Interviewer: The target is a YgjP-like metallopeptidase domain-containing protein: MKEITREDVLKICEKWQKELKVNVKRIQIREMKNKWGSYSSNGILTLNKELLKFPLECVEYVVLHELLHKIIPNHGRTFKTLLYAYMPEWEKFHEYLKNK

The starting nanobody, numbered sequentially along its chain, is: DVQLVESGGGLVQPGGSLRLSCAASGFTISRLPLSWFRQAPGKEREFIGAIRTFGGTTYYAVSEKGRFTISRDNSKNTLYLQMNSLRPEDTAVYYCAALYGTFGYRNPRYYDYWGQGTLVTVSS

Designer: Every structure and ranking here is a prediction about the interface, untested by experiment.

Interviewer: What does G101L in the nanobody's CDR3 do?

Designer: It ranks worse than the start, which remains the current lead. Gly101 only grazes the target's Leu56 and Glu60, and with leucine no reliable complex is predicted. Glycine may suit a tight space or a backbone bend that leucine cannot accommodate.

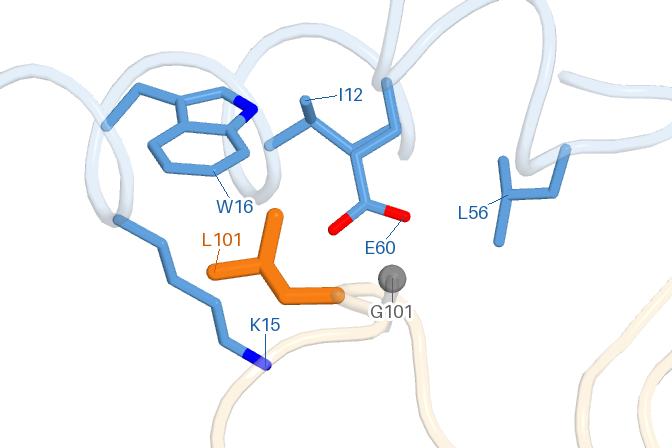
G101L beside target Trp16, Leu56 and Glu60, with the old side chain gray, the new one orange and target residues blue. Only one of the repeated predictions is pictured each time, with dashes for its possible hydrogen bonds; only those that persist from model to model count as bonds in the text.

Interviewer: How about Y100H with Y110R, both in CDR3?

Designer: That design ranks far worse. Tyr100 lies against target Asp8 and Lys11 and hydrogen-bonds to Asp8, while Tyr110 bonds to target Lys15 and Glu19. With both replaced, the nanobody's placement is uncertain, and this design cannot separate their effects.

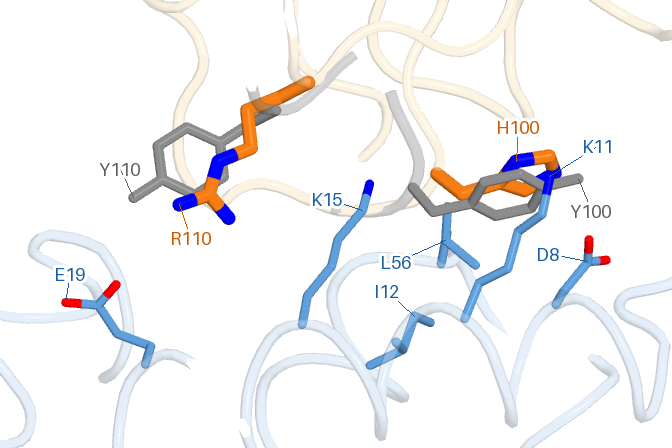
Y100H and Y110R with target Asp8, Lys11, Lys15 and Glu19.

Interviewer: And P33L in CDR1?

Designer: It ranks worse. Pro33 rests against target Leu56, and the leucine version has no dependable fit. In this setting, proline's compact, rigid ring may help hold the loop in place.

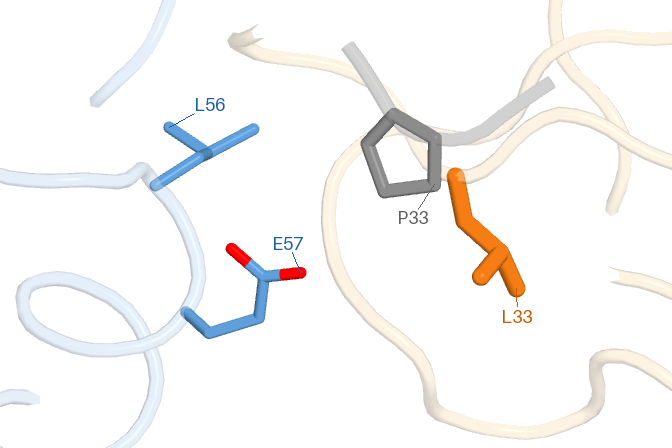
P33L beside target Leu56 and Glu57.

Interviewer: What happens with T28S, R52G and Y105R, one in each CDR?

Designer: The design ranks better and becomes the current lead. Arg52 lies against target Glu57 and forms a salt bridge with target Glu89. Glycine gives up that bridge, but Arg105 supplies it from CDR3, where tyrosine has no lasting contact. Ser28 loses only a faint touch on target Lys2. Glu89 may be easier to reach from position 105, though no replacement can take the credit alone.

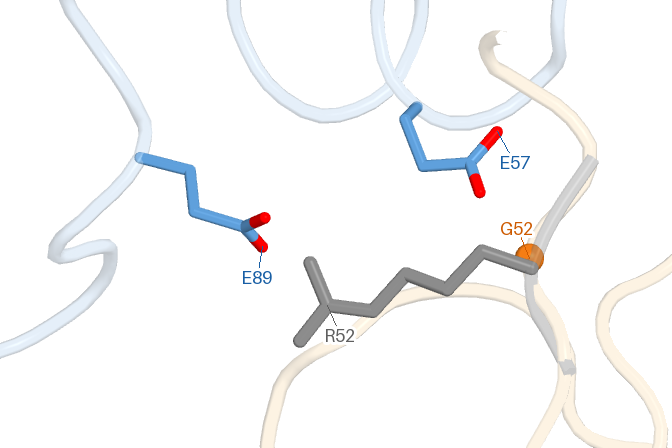
R52G with target Glu57 and Glu89.

Interviewer: How does Y100N fare on that lead?

Designer: It ranks far worse. Tyr100 sits against target Asp8 and Lys11, with a backbone hydrogen bond to Lys15, and asparagine leaves the complex poorly defined. The smaller amide probably cannot cover that helical surface as the ring does.

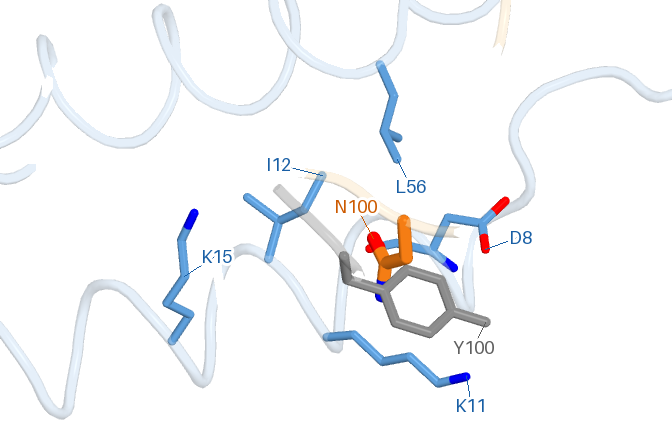
Y100N near target Asp8, Lys11 and Lys15.

Interviewer: What about Y100E with Y110R?

Designer: This also ranks far worse, with no trustworthy placement. The pair removes Tyr100's ring and the Tyr110 side chain that hydrogen-bonds to target Glu19. Glutamate would also put a negative charge near target Asp8, which could repel it.

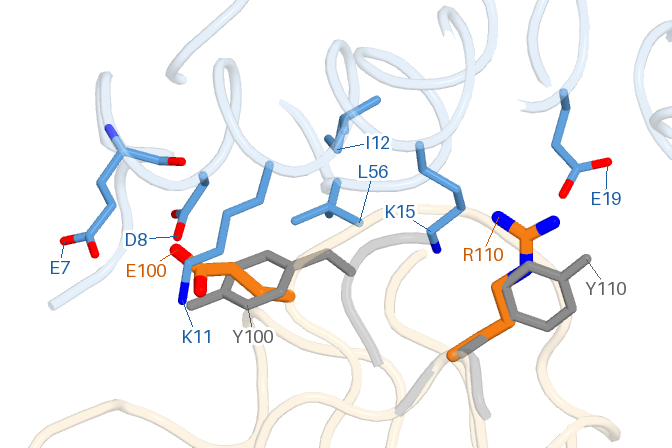
Y100E and Y110R laid onto the earlier design's pose, with target Asp8, Lys11, Lys15 and Glu19.

Interviewer: And Y110R alone?

Designer: It ranks about level, so the current lead keeps tyrosine. Arginine trades the hydrogen bond to target Glu19 for a salt bridge, and its backbone bonds to target Lys15. That tolerance points to Y100E as the main problem in the previous pair.

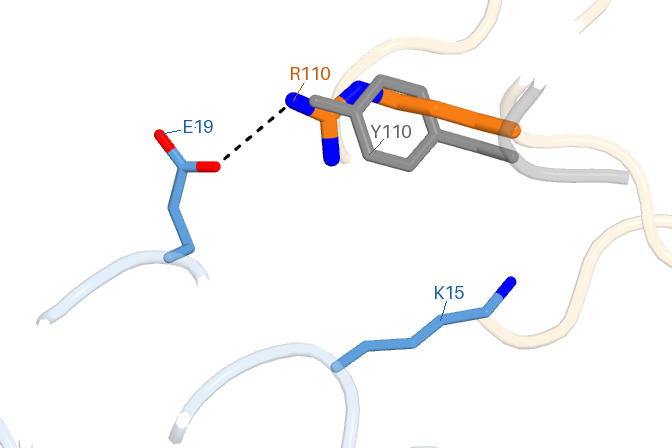
Y110R beside target Lys15 and Glu19.

Interviewer: What comes of L34M in CDR1 with T102S in CDR3?

Designer: Together they rank better, and both carry forward. Neither residue at 34 has a steady target contact. Ser102 sheds threonine's methyl group and its packing against target Glu57, but keeps the backbone and side-chain hydrogen bonds to Glu60. The nanobody's Arg105 also gains a salt bridge with Glu57. Serine may make room for that, although methionine could contribute from within the nanobody.

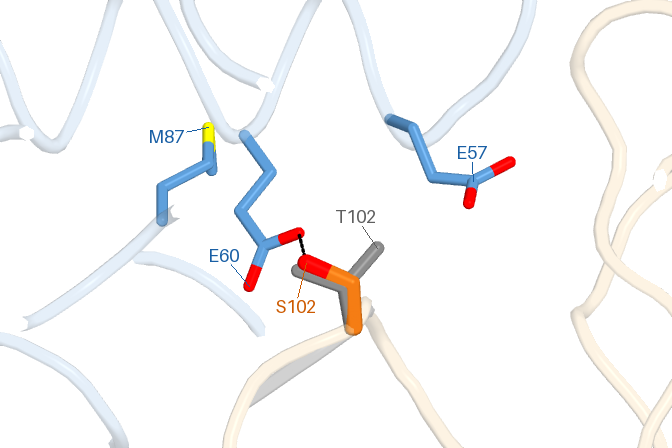
T102S with target Glu57, Glu60 and Met87.

Interviewer: How do S30R in CDR1 and Y110D compare?

Designer: They rank far worse, and no convincing complex emerges. In the current lead, Ser30 skims target Met1 and Tyr110's backbone bonds to target Lys15. Aspartate near target Glu19 could be repelled, but the bulkier Arg30 may share the blame.

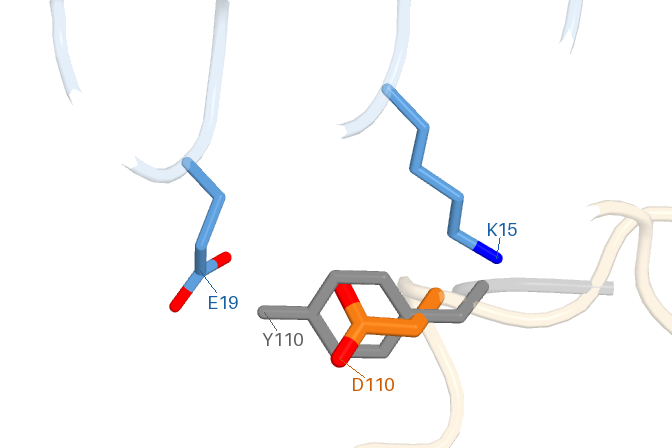
Y110D beside target Lys15 and Glu19.

Interviewer: What about F54P in CDR2 with Y113R in CDR3?

Designer: The result ranks far worse, with an unreliable placement. Phe54 nestles among target Pro55, Cys58, Lys92, Phe93 and Tyr96, and its backbone bonds to Glu57. Proline lacks both the aromatic ring and a backbone hydrogen to donate. Since Tyr113 has no persistent target contact, F54P is the likelier cause.

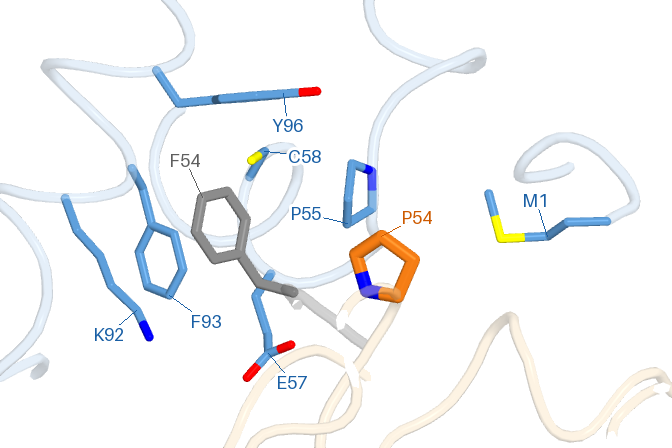
F54P laid onto the earlier design's pose, with target Pro55, Glu57, Phe93 and Tyr96.

Interviewer: And T57S in CDR2, with L99A and R106G in CDR3?

Designer: That combination ranks far worse. Ser57 keeps threonine's hydrogen bond to target Lys92, Ala99 loses glancing contacts with target Lys15 and Leu56, and position 106 has no steady contact either way. The nanobody's Arg105 loses its bridge to target Glu57, while Tyr100 gains a backbone bond to Lys15. These shifts hardly explain so large a drop, and a looser CDR3 is only a guess.

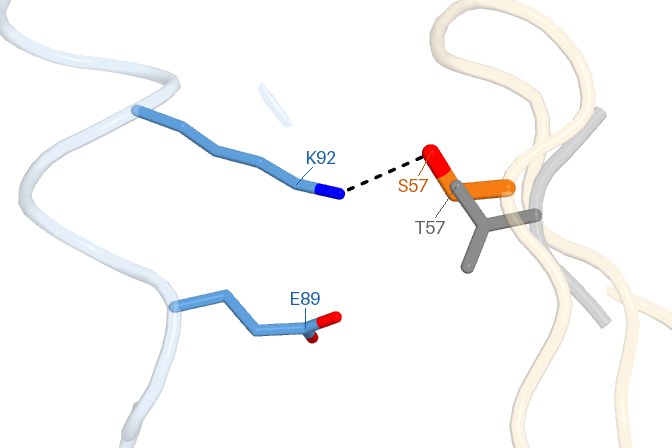
T57S with target Glu89 and Lys92.

Interviewer: Where does R31F in CDR1, paired with S102T, land?

Designer: It ranks far worse and has no clear docking position. Arg31 lies along target Lys2 and Ile4 and forms a salt bridge with Asp8, which phenylalanine cannot make. Thr102 can bond to target Glu60 as serine does, judging by earlier leads, so losing the charge seems the larger cost.

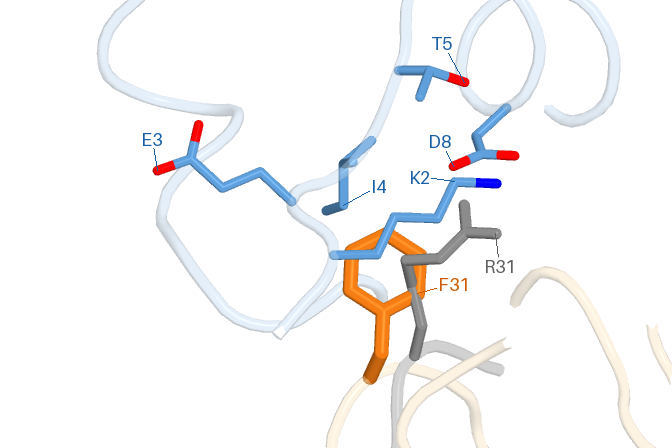
R31F near target Lys2, Ile4 and Asp8.

Interviewer: What of R31S with G101R?

Designer: Again the design ranks far worse, without a credible complex. Ser31 is short and uncharged, so it cannot form the salt bridge to target Asp8. Arg101 adds bulk where glycine just brushes target Leu56 and Glu60. Either could be responsible.

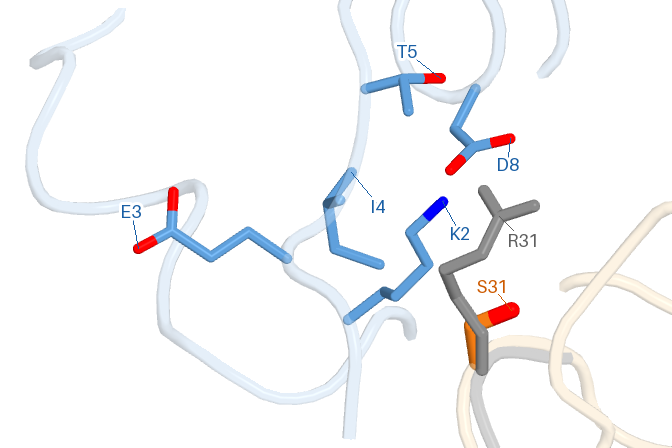
R31S laid onto the earlier design's pose, with target Lys2, Ile4 and Asp8.

Interviewer: How about G101Y and F103H in CDR3?

Designer: They rank far worse, despite new contacts. Tyr101 reaches target Lys15, Trp16 and Glu19. His103 keeps phenylalanine's packing against target Trp16 and Tyr86 and hydrogen-bonds to Glu19 and the Tyr86 backbone. Elsewhere in the nanobody, Thr53 gains a bond to target Glu57, but Arg105 loses its bridge to Glu89. Fitting a ring at 101 may distort the loop, and extra contacts need not improve an interface.

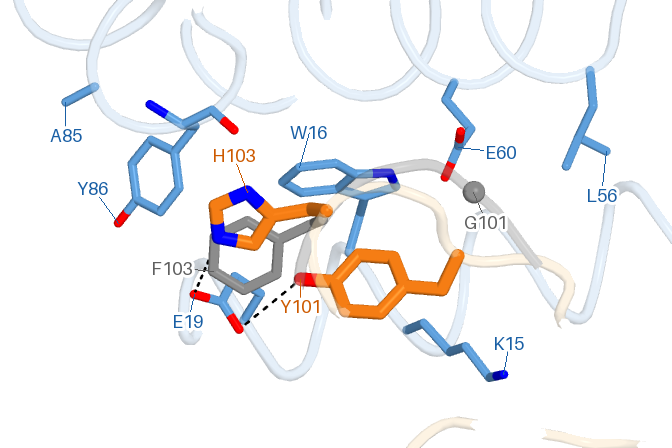
G101Y and F103H with target Lys15, Trp16, Glu19 and Tyr86.

Interviewer: What do T53L and F54M do in CDR2?

Designer: The pair ranks far worse. Leu53 rests against target Pro55, Leu56 and Glu57, but lacks the hydroxyl that bonds threonine to Glu57 and the Leu56 backbone. Met54 keeps most of phenylalanine's target neighbors, losing Cys58. Gains elsewhere, including a bond from Tyr110 to target Glu19, apparently cannot make up for the hydroxyl, the flat ring or both.

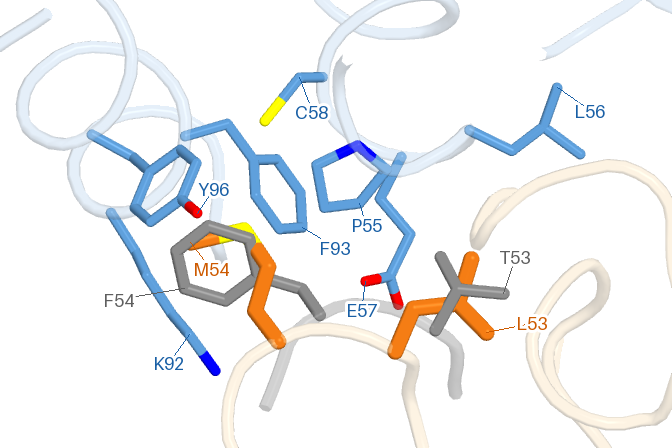
T53L and F54M with target Pro55, Leu56, Glu57, Cys58 and Phe93.

Interviewer: And P33L on the current lead?

Designer: Here it ranks better and is carried forward. Pro33 now only grazes target Leu56 and Glu57, and leucine makes no lasting contact. The nanobody's Thr53 and Phe54 gain packing against Glu57, and Thr53 bonds to its backbone, while Arg31 lets go of target Lys2 and Tyr59 of target Glu89. The benefit looks indirect, perhaps a resettling of CDR2. The same replacement ranks worse on the starting design, so its effect depends on the surrounding sequence.

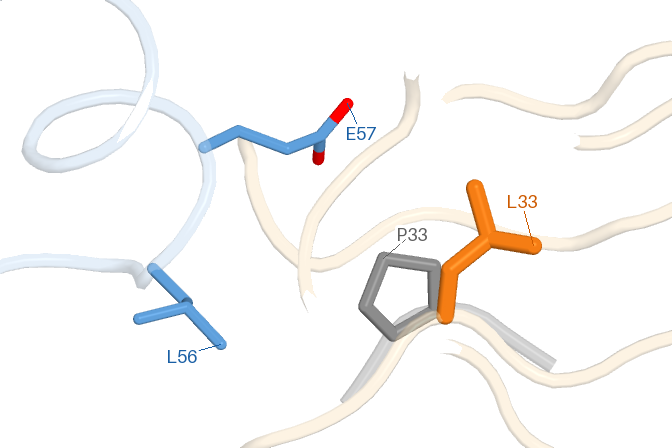
P33L with target Leu56 and Glu57.

Interviewer: What does F103Y change?

Designer: The ranking is about the same, and phenylalanine stays. Tyrosine preserves the packing against target Lys15, Trp16, Glu19 and Tyr86 and the backbone bonds to Lys15 and Glu60. It adds a hydrogen bond to Glu19, and the nanobody's Ser102 gains one to Glu60. These may merely repay the cost of taking polar groups out of water.

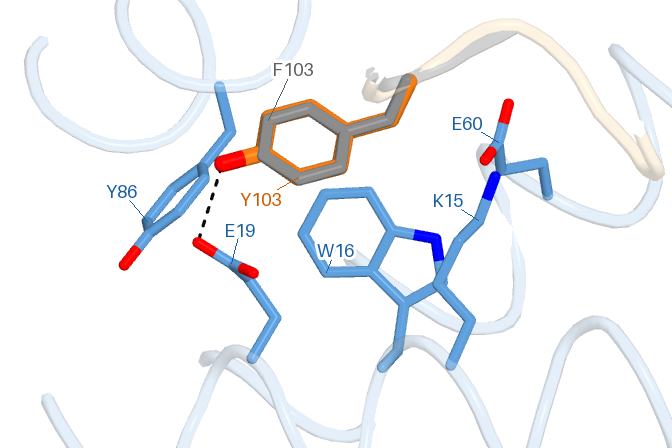
F103Y among target Lys15, Trp16, Glu19, Glu60 and Tyr86.

Interviewer: How do Y100R, F103W and Y110H fare together?

Designer: They rank far worse. Arg100 keeps tyrosine's contacts and adds salt bridges to target Glu7 and Asp8, and Trp103 keeps phenylalanine's partners. However, His110 loses the packing and hydrogen bond with target Glu19, and the nanobody's Phe54 stops packing against target Glu57. Those losses may matter, but the contacts do not single out a cause.

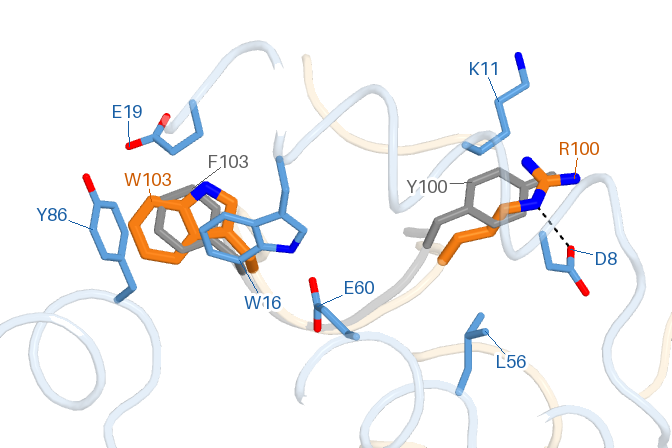
Y100R and F103W with target Asp8, Lys11, Trp16, Glu19 and Tyr86.

Interviewer: And Y100N on this lead?

Designer: It ranks worse, so tyrosine stays. Asparagine holds on to target Lys11, Leu56 and Lys15, but swaps packing against Asp8 for a hydrogen bond. The nanobody's Tyr110 and Tyr113 gain contacts with Lys15 and Lys11 respectively, while Phe54 loses its packing against target Glu57. The penalty is milder than before, yet the broad ring still seems to suit this surface better.

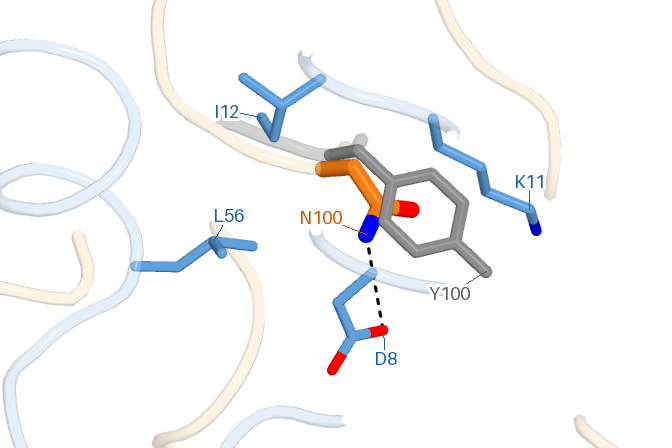
Y100N beside target Asp8, Lys11, Ile12 and Leu56.

Interviewer: Which design ranks best overall?

Designer: The one carrying T28S, P33L, L34M, R52G, T102S and Y105R. It ranks far better than the start and has a confidently predicted interface: DVQLVESGGGLVQPGGSLRLSCAASGFSISRLLMSWFRQAPGKEREFIGAIGTFGGTTYYAVSEKGRFTISRDNSKNTLYLQMNSLRPEDTAVYYCAALYGSFGRRNPRYYDYWGQGTLVTVSS

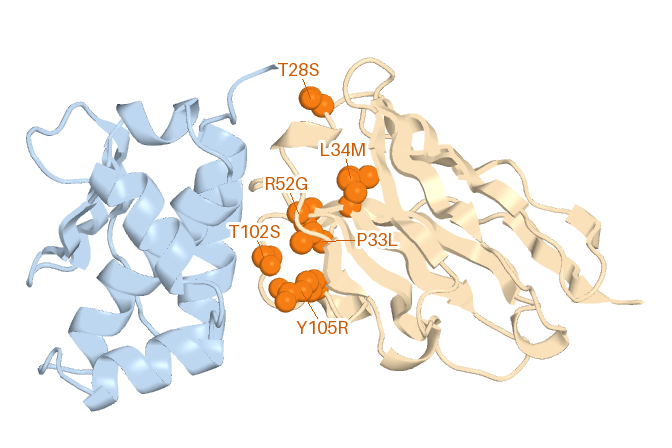
The whole final complex, with the target pale blue, the nanobody pale orange and side chains that differ from the start as orange spheres.

Interviewer: What does this target want from a binder?

Designer: The predictions favor aromatic rings surrounded by partners for the target's acidic residues. Phe54 fits among target Pro55, Phe93 and Tyr96, Tyr100 covers target Asp8, Lys11 and Leu56, and phenylalanine or tyrosine at 103 meets target Trp16 and Tyr86.

Around those rings, they favor arginines at 31 and 105 for target Asp8 and Glu89, small hydroxyl-bearing residues at 53 and 102 near target Glu57 and Glu60, and tyrosine or arginine at 110 for target Glu19. In the best design, Thr57 and Tyr59 add hydrogen bonds to target Lys92 and Glu57.

They disfavor adding bulk at the nanobody's Gly101 or replacing its Tyr100. Designs that remove Arg31, Thr53 or Phe54, or put an acid at 110, also rank far worse, though that evidence comes from combined replacements. Leucine at 33 is favored only in the later sequence, so a replacement is worth reconsidering once its surroundings change.